How can a small protein grip a surface that offers exposed strands and flexible loops, with hydrophobic side chains scattered among charges and backbone polar groups? Covering the greasy parts sheds water, but any polar group buried along the way needs a new partner. That is the problem posed by this site on a PemK/MazF family toxin, from a type II toxin-antitoxin system of Bacilli.

The target sequence is: MATKKIGYQELEQGDIIFVSLNPTKGHEQRGHCPCIVLTKKMSYLNYMYGVAPITSKSKRFPLHIPLPEHLTTKGEVLLEHHRMIDLETREFSFVEKAPQELMEECSAKIKLLY

The starting binder, a 66-residue miniprotein, is: QPVEYEGGMTEDEIVERIFNLLKRNGDRVDIEHPEDFFKEMYGVDDPEVAKRIYRRALEKYEEEKQ

All structures here are computer models, and every effect on binding is predicted from them rather than measured. The binder meets the target with its first two helices and the loop joining them. Each step alters the best design so far, called the parent, and is compared with it.

What happens with glycine in place of Asp27, in the binder's loop? The change is predicted to impair binding. Asp27 makes a backbone-to-backbone hydrogen bond with the target's Lys4, and with glycine the complex can no longer be modelled reliably. Glycine has the same backbone groups, so the trouble may lie in the extra freedom it gives the loop. The starting design remains the parent.

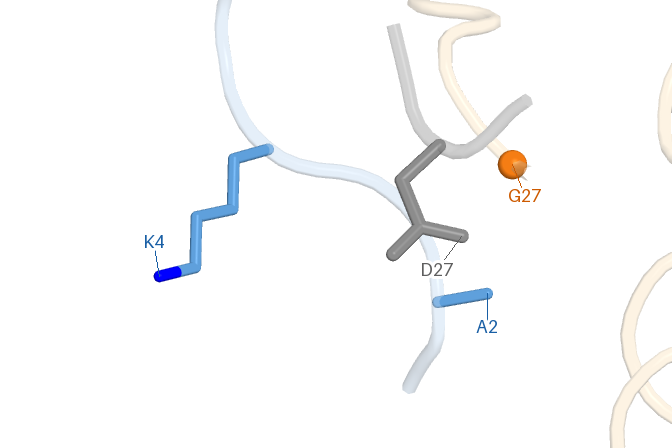
Glycine in place of Asp27, near the target's Ala2 and Lys4, with the old side chain gray, the new one orange and target residues blue. In every panel, a dashed line is a polar contact in that particular model; the text counts only contacts that most of the models share.

How does glutamine fare in place of Met41, on the second helix? Predicted binding is improved. Methionine rests against the target's Pro34, Thr73 and Lys74. Glutamine gives up the proline, keeps Thr73 and forms a hydrogen bond to the backbone of Lys74. An amide of similar reach plausibly suits this stretch of exposed backbone, and Gln41 is carried forward.

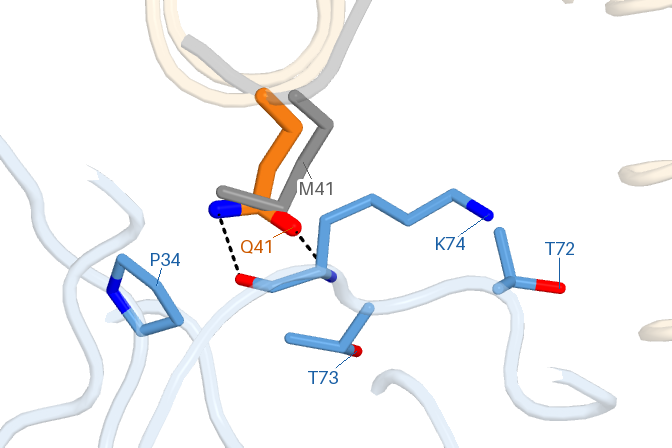
Glutamine in place of Met41, with the target's Pro34, Thr72, Thr73 and Lys74.

What about tyrosine in place of the loop's His33, together with glutamate in place of Asp36 on the second helix? Predicted binding is essentially unchanged. Tyrosine repeats what histidine does, touching the target's His32 and hydrogen bonding to its Glu91. The longer Glu36 stays on the target's Phe18 and adds a hydrogen bond to His32, but the binder's Glu32 loses contacts with the target's Lys5 and Ser93. Gains and losses may cancel, and neither change is kept.

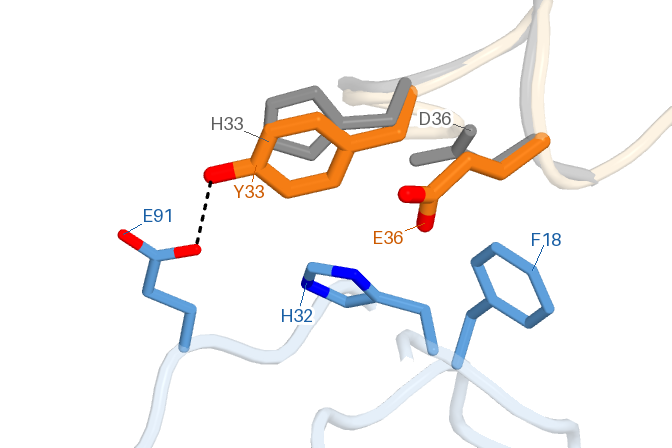
Tyrosine in place of His33 and glutamate in place of Asp36, with the target's Phe18, His32 and Glu91.

Suppose methionine stands in place of the loop's Asp30, and asparagine in place of Phe37 on the second helix? The pair is computed to be about neutral. Met30 forfeits a salt bridge to the target's Lys5, but lies against Lys4, Lys5 and Ser93 and preserves the backbone hydrogen bonds to Ser93 and Phe94. Asn37 still touches the target's Phe18 but no longer its Val95. One change could be masking the other, and the parent stays as it is.

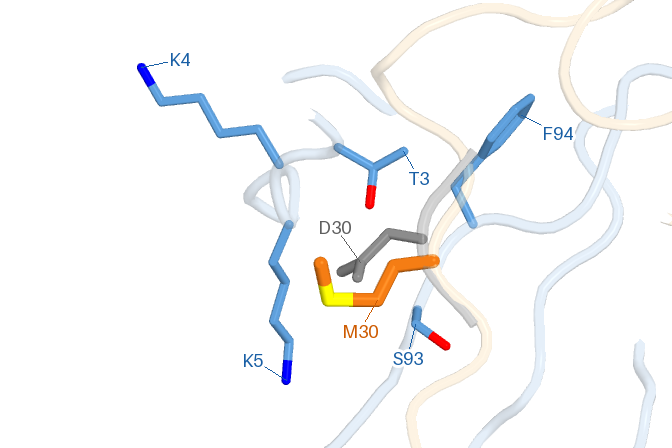
Methionine in place of Asp30, with the target's Thr3, Lys4, Lys5, Ser93 and Phe94.

What does asparagine do in place of Arg28, also in the loop? This variant is expected to be a weaker binder. Arginine lays its long side chain against the target's Ile6 and Phe94 and ends in a salt bridge with Asp15. With asparagine, no dependable binding arrangement emerges. A short, neutral side chain probably can supply neither that reach nor that charge, so Arg28 stays.

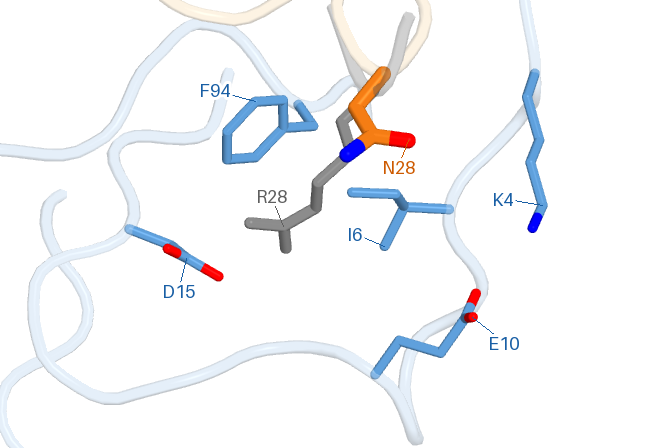
Asparagine in place of Arg28, with the target's Lys4, Ile6, Glu10, Asp15 and Phe94.

And isoleucine in place of Phe37? The change is computed to be unfavorable. The phenylalanine ring spans the target's Phe18 and Val95, whereas the isoleucine variant has no trustworthy placement on the target. Both residues are hydrophobic, so shape may matter, with isoleucine branching close to the helix backbone. Since asparagine was tolerated here alongside Met30, a ring cannot be called indispensable. The parent keeps Phe37.

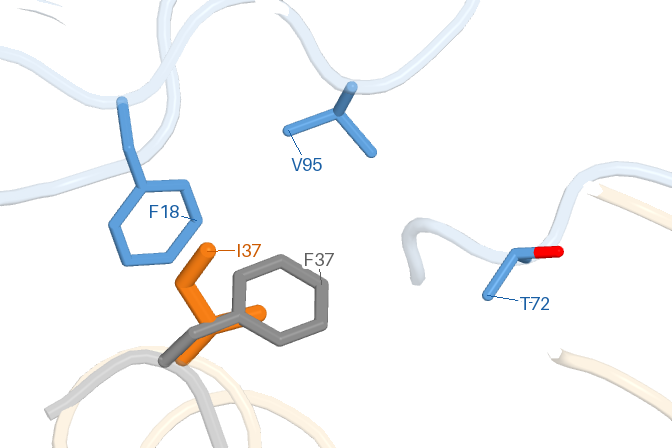
Isoleucine in place of Phe37, with the target's Phe18, Thr72 and Val95.

What comes of aspartate in place of the binder's loop residue Glu32, combined with glutamate in place of Asp36? The design is predicted to bind more tightly. The shorter Asp32 keeps the salt bridge to the target's Lys5 and no longer sits near its Glu91, which may relieve repulsion between the two acids. Glu36 stays on the target's Phe18, reaches Arg30 and hydrogen bonds to both the backbone and side chain of His32. Neither change can be credited alone, and both enter the parent.

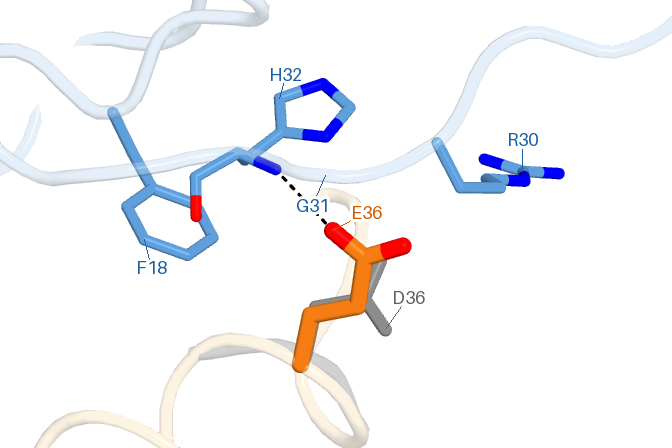
Glutamate in place of Asp36, with the target's Phe18, Arg30, Gly31 and His32.

What is the effect of asparagine in place of Asp30? Predicted binding stays about level. The salt bridge to the target's Lys5 disappears, while the backbone hydrogen bonds to Ser93 and Phe94 persist, as they did with methionine. This position seems to work mainly through its backbone, perhaps because the binder's Asp32 also pairs with Lys5. Asp30 is retained.

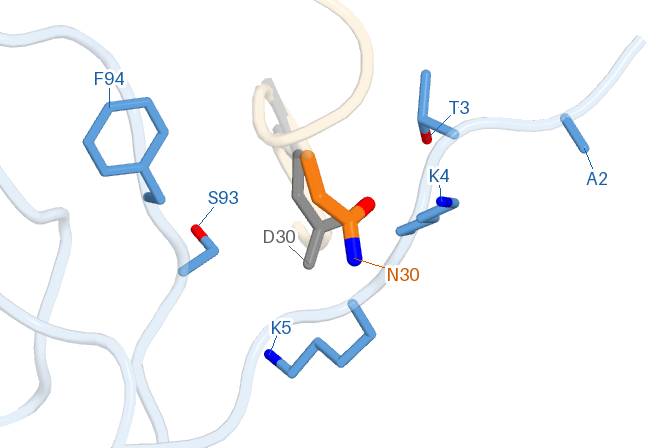
Asparagine in place of Asp30, with the target's Ala2 through Lys5, Ser93 and Phe94.

How does the first helix take asparagine in place of Leu21? This is predicted to improve binding by a large margin. Leucine sits against the target's Thr72, Val95 and Glu96 but cannot hydrogen bond through its side chain. Asparagine bonds to Thr72 and to the backbone of Val95, while the binder's Arg17 and Ile18 gain contacts with the target's Leu71 and Thr72, respectively. The compact amide likely satisfies polar groups that leucine merely covers, and may let the helix settle closer. Asn21 joins the parent.

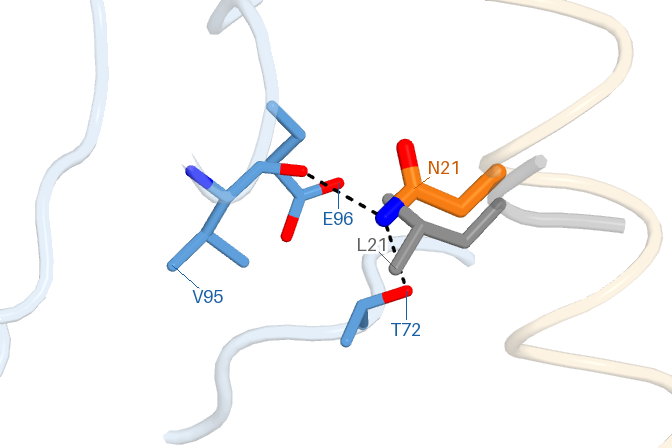
Asparagine in place of Leu21, with the target's Thr72, Val95 and Glu96.

What if tyrosine then goes in place of Asn21? Predicted binding is sharply reduced. Where asparagine bridges the target's Thr72 and Val95, tyrosine leaves the whole docking uncertain. It can hydrogen bond too, but its hydroxyl lies at the far end of a rigid ring that is probably too large for the space. Asn21 stays.

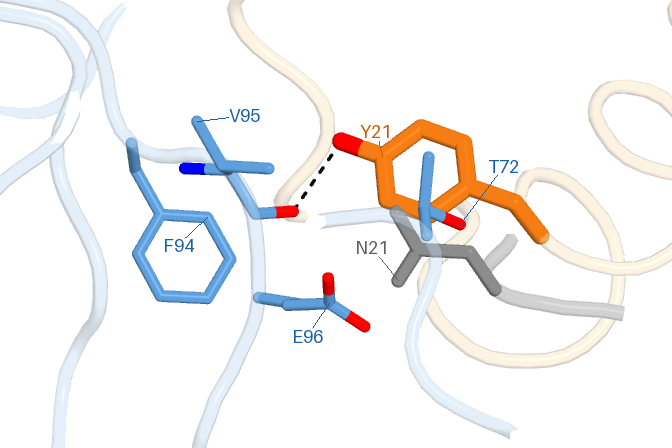
Tyrosine in place of Asn21, with the target's Thr72, Phe94, Val95 and Glu96.

How does isoleucine in place of Phe37 behave in the current parent? It is expected to be a far weaker binder. This time the complex can be examined: phenylalanine touches the target's Phe18, Thr72 and Val95, and isoleucine reaches only Phe18. The binder's His33 and Glu36 also lose contacts with the target's His32. A poor fit at this position appears to unsettle its neighbors, and Phe37 is kept.

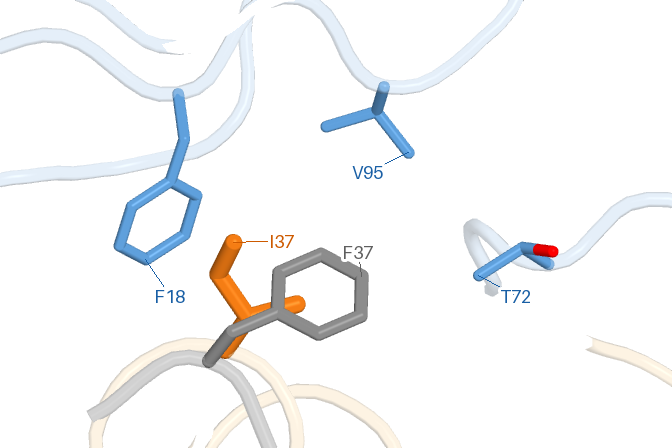
Isoleucine in place of Phe37 in the current parent, with the target's Phe18, Thr72 and Val95.

What follows from leucine in place of Glu36? Predicted binding hardly moves. Both hydrogen bonds to the target's His32 are lost, leaving only the contact with Phe18. Those bonds may be worth little net of the water they displace, or leucine may compensate against the aromatic ring. Glu36 remains, although it appears replaceable.

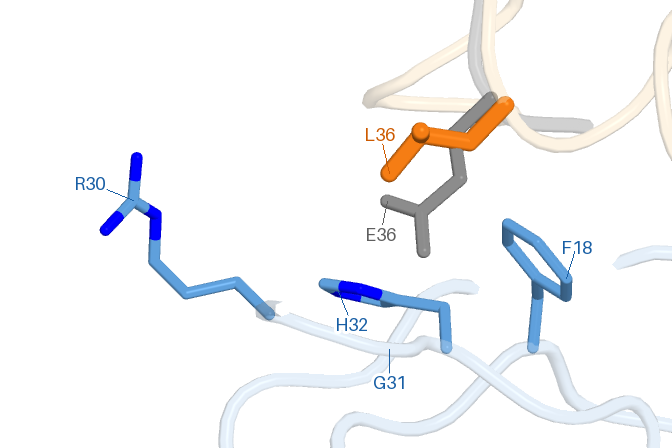
Leucine in place of Glu36, with the target's Phe18, Arg30, Gly31 and His32.

What about methionine in place of Ile18 on the first helix, along with tyrosine in place of His33? Together they leave predicted binding much the same. Isoleucine leans on the target's Thr72, which methionine only grazes. Tyrosine again preserves the contact with the target's His32 and the hydrogen bond to Glu91. New contacts from the binder's Arg17, Asn21 and Val29 may offset what is lost, and neither change is adopted.

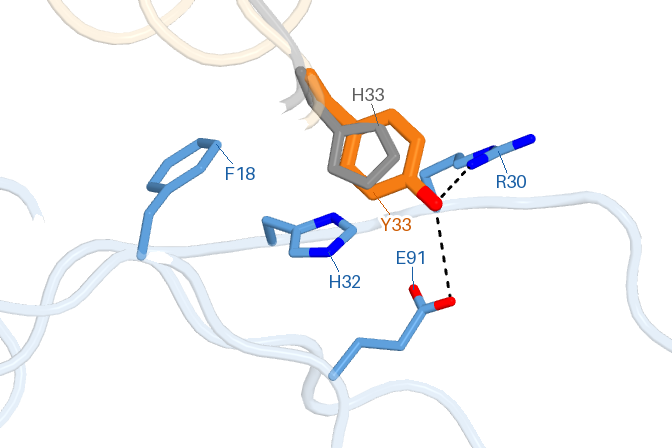
Tyrosine in place of His33, with the target's Phe18, Arg30, His32 and Glu91.

And arginine in place of Asn21? The change is computed to be strongly unfavorable. The target's acidic Glu96 is nearby, yet no convincing complex forms to replace the one in which asparagine bonds to Thr72 and Val95. Taken with leucine and tyrosine, this suggests that the position needs a side chain that is both small and polar. The parent holds on to Asn21.

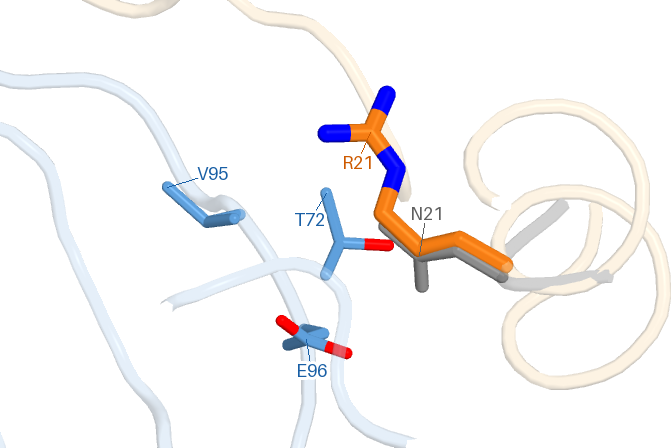
Arginine in place of Asn21, with the target's Thr72, Val95 and Glu96.

What happens with asparagine in place of His33? Predicted binding is roughly unchanged. Histidine touches the target's His32 and hydrogen bonds to Glu91, while asparagine makes no lasting contact with the target at all. These interactions evidently add little, a reminder that a visible hydrogen bond need not contribute much. His33 stays.

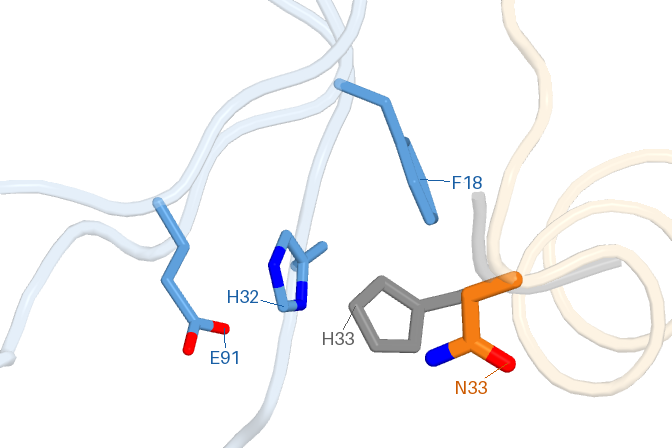
Asparagine in place of His33, with the target's Phe18, His32 and Glu91.

How does lysine fare in place of Arg28? The variant is expected to bind about as well as the parent. Lysine still lies against the target's Ile6 and Phe94, but lacks arginine's salt bridge to Asp15 and its hydrogen bond to the backbone of Glu10. Set beside the asparagine result, this points to length, and possibly overall positive charge, as more important than those particular bonds. Arg28 is retained.

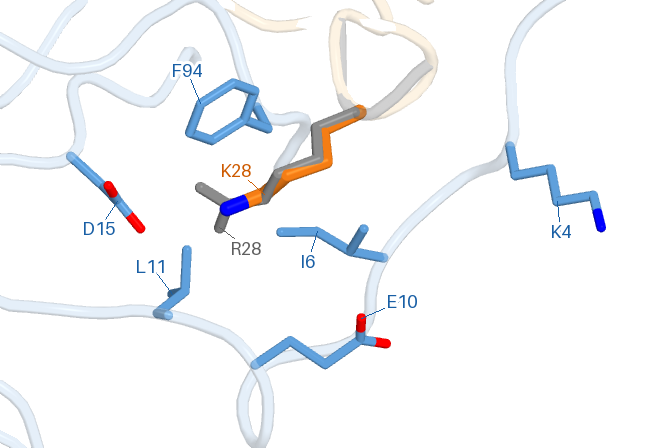
Lysine in place of Arg28, with the target's Lys4, Ile6, Glu10, Leu11, Asp15 and Phe94.

What if asparagine in place of His33 is paired with methionine in place of Gln41? The combination is computed to make little difference. Asn33 only brushes the target's His32, and Met41 trades the hydrogen bond to the backbone of Lys74 for renewed contact with Pro34. The contacts do not explain why glutamine's earlier advantage fails to show here, so it may depend on the surrounding residues. The parent is unaltered.

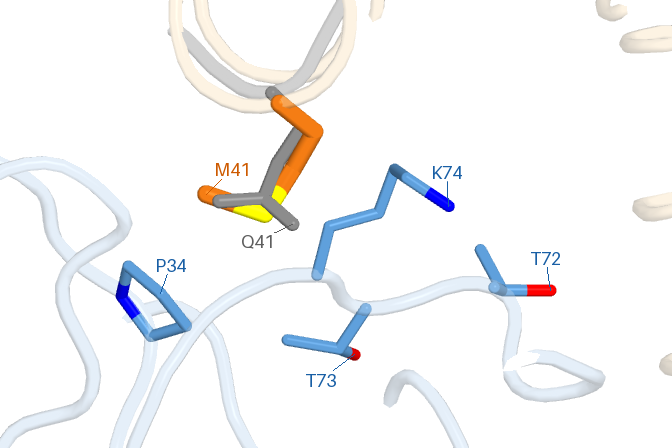
Methionine in place of Gln41, with the target's Pro34, Thr72, Thr73 and Lys74.

The best design overall therefore carries Asn21, Asp32, Glu36 and Gln41. Its interface is modelled with confidence, and it is predicted to bind far more tightly than the starting design.

Its sequence is: QPVEYEGGMTEDEIVERIFNNLKRNGDRVDIDHPEEFFKEQYGVDDPEVAKRIYRRALEKYEEEKQ

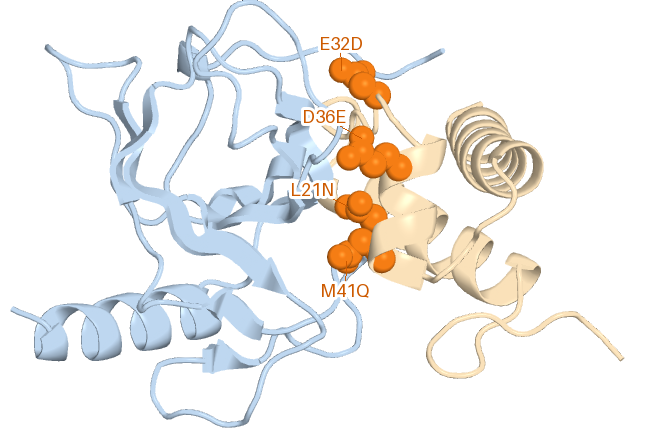
The final complex, with the target pale blue, the binder pale orange and the side chains that differ from the start as orange spheres.

What, then, does this target want from a binder? Above all, the predictions favor a compact amide at binder position 21, where it hydrogen bonds to the target's Thr72 and the backbone of Val95. They favor phenylalanine at 37 to span the target's Phe18, Thr72 and Val95, and a long, basic side chain at 28 to lie along its Ile6 and Phe94. The binder's loop does well to keep its backbone pairing with the target, at 27 with Lys4 and at 30 with Phe94.

More tentatively, the predictions favor glutamine at binder position 41, and aspartate at 32 together with glutamate at 36. Positions 30, 33 and 36 accept quite different side chains with little predicted cost. The choices they weigh against are bulky or purely hydrophobic residues at 21, isoleucine at 37, a short neutral residue at 28 and glycine at 27.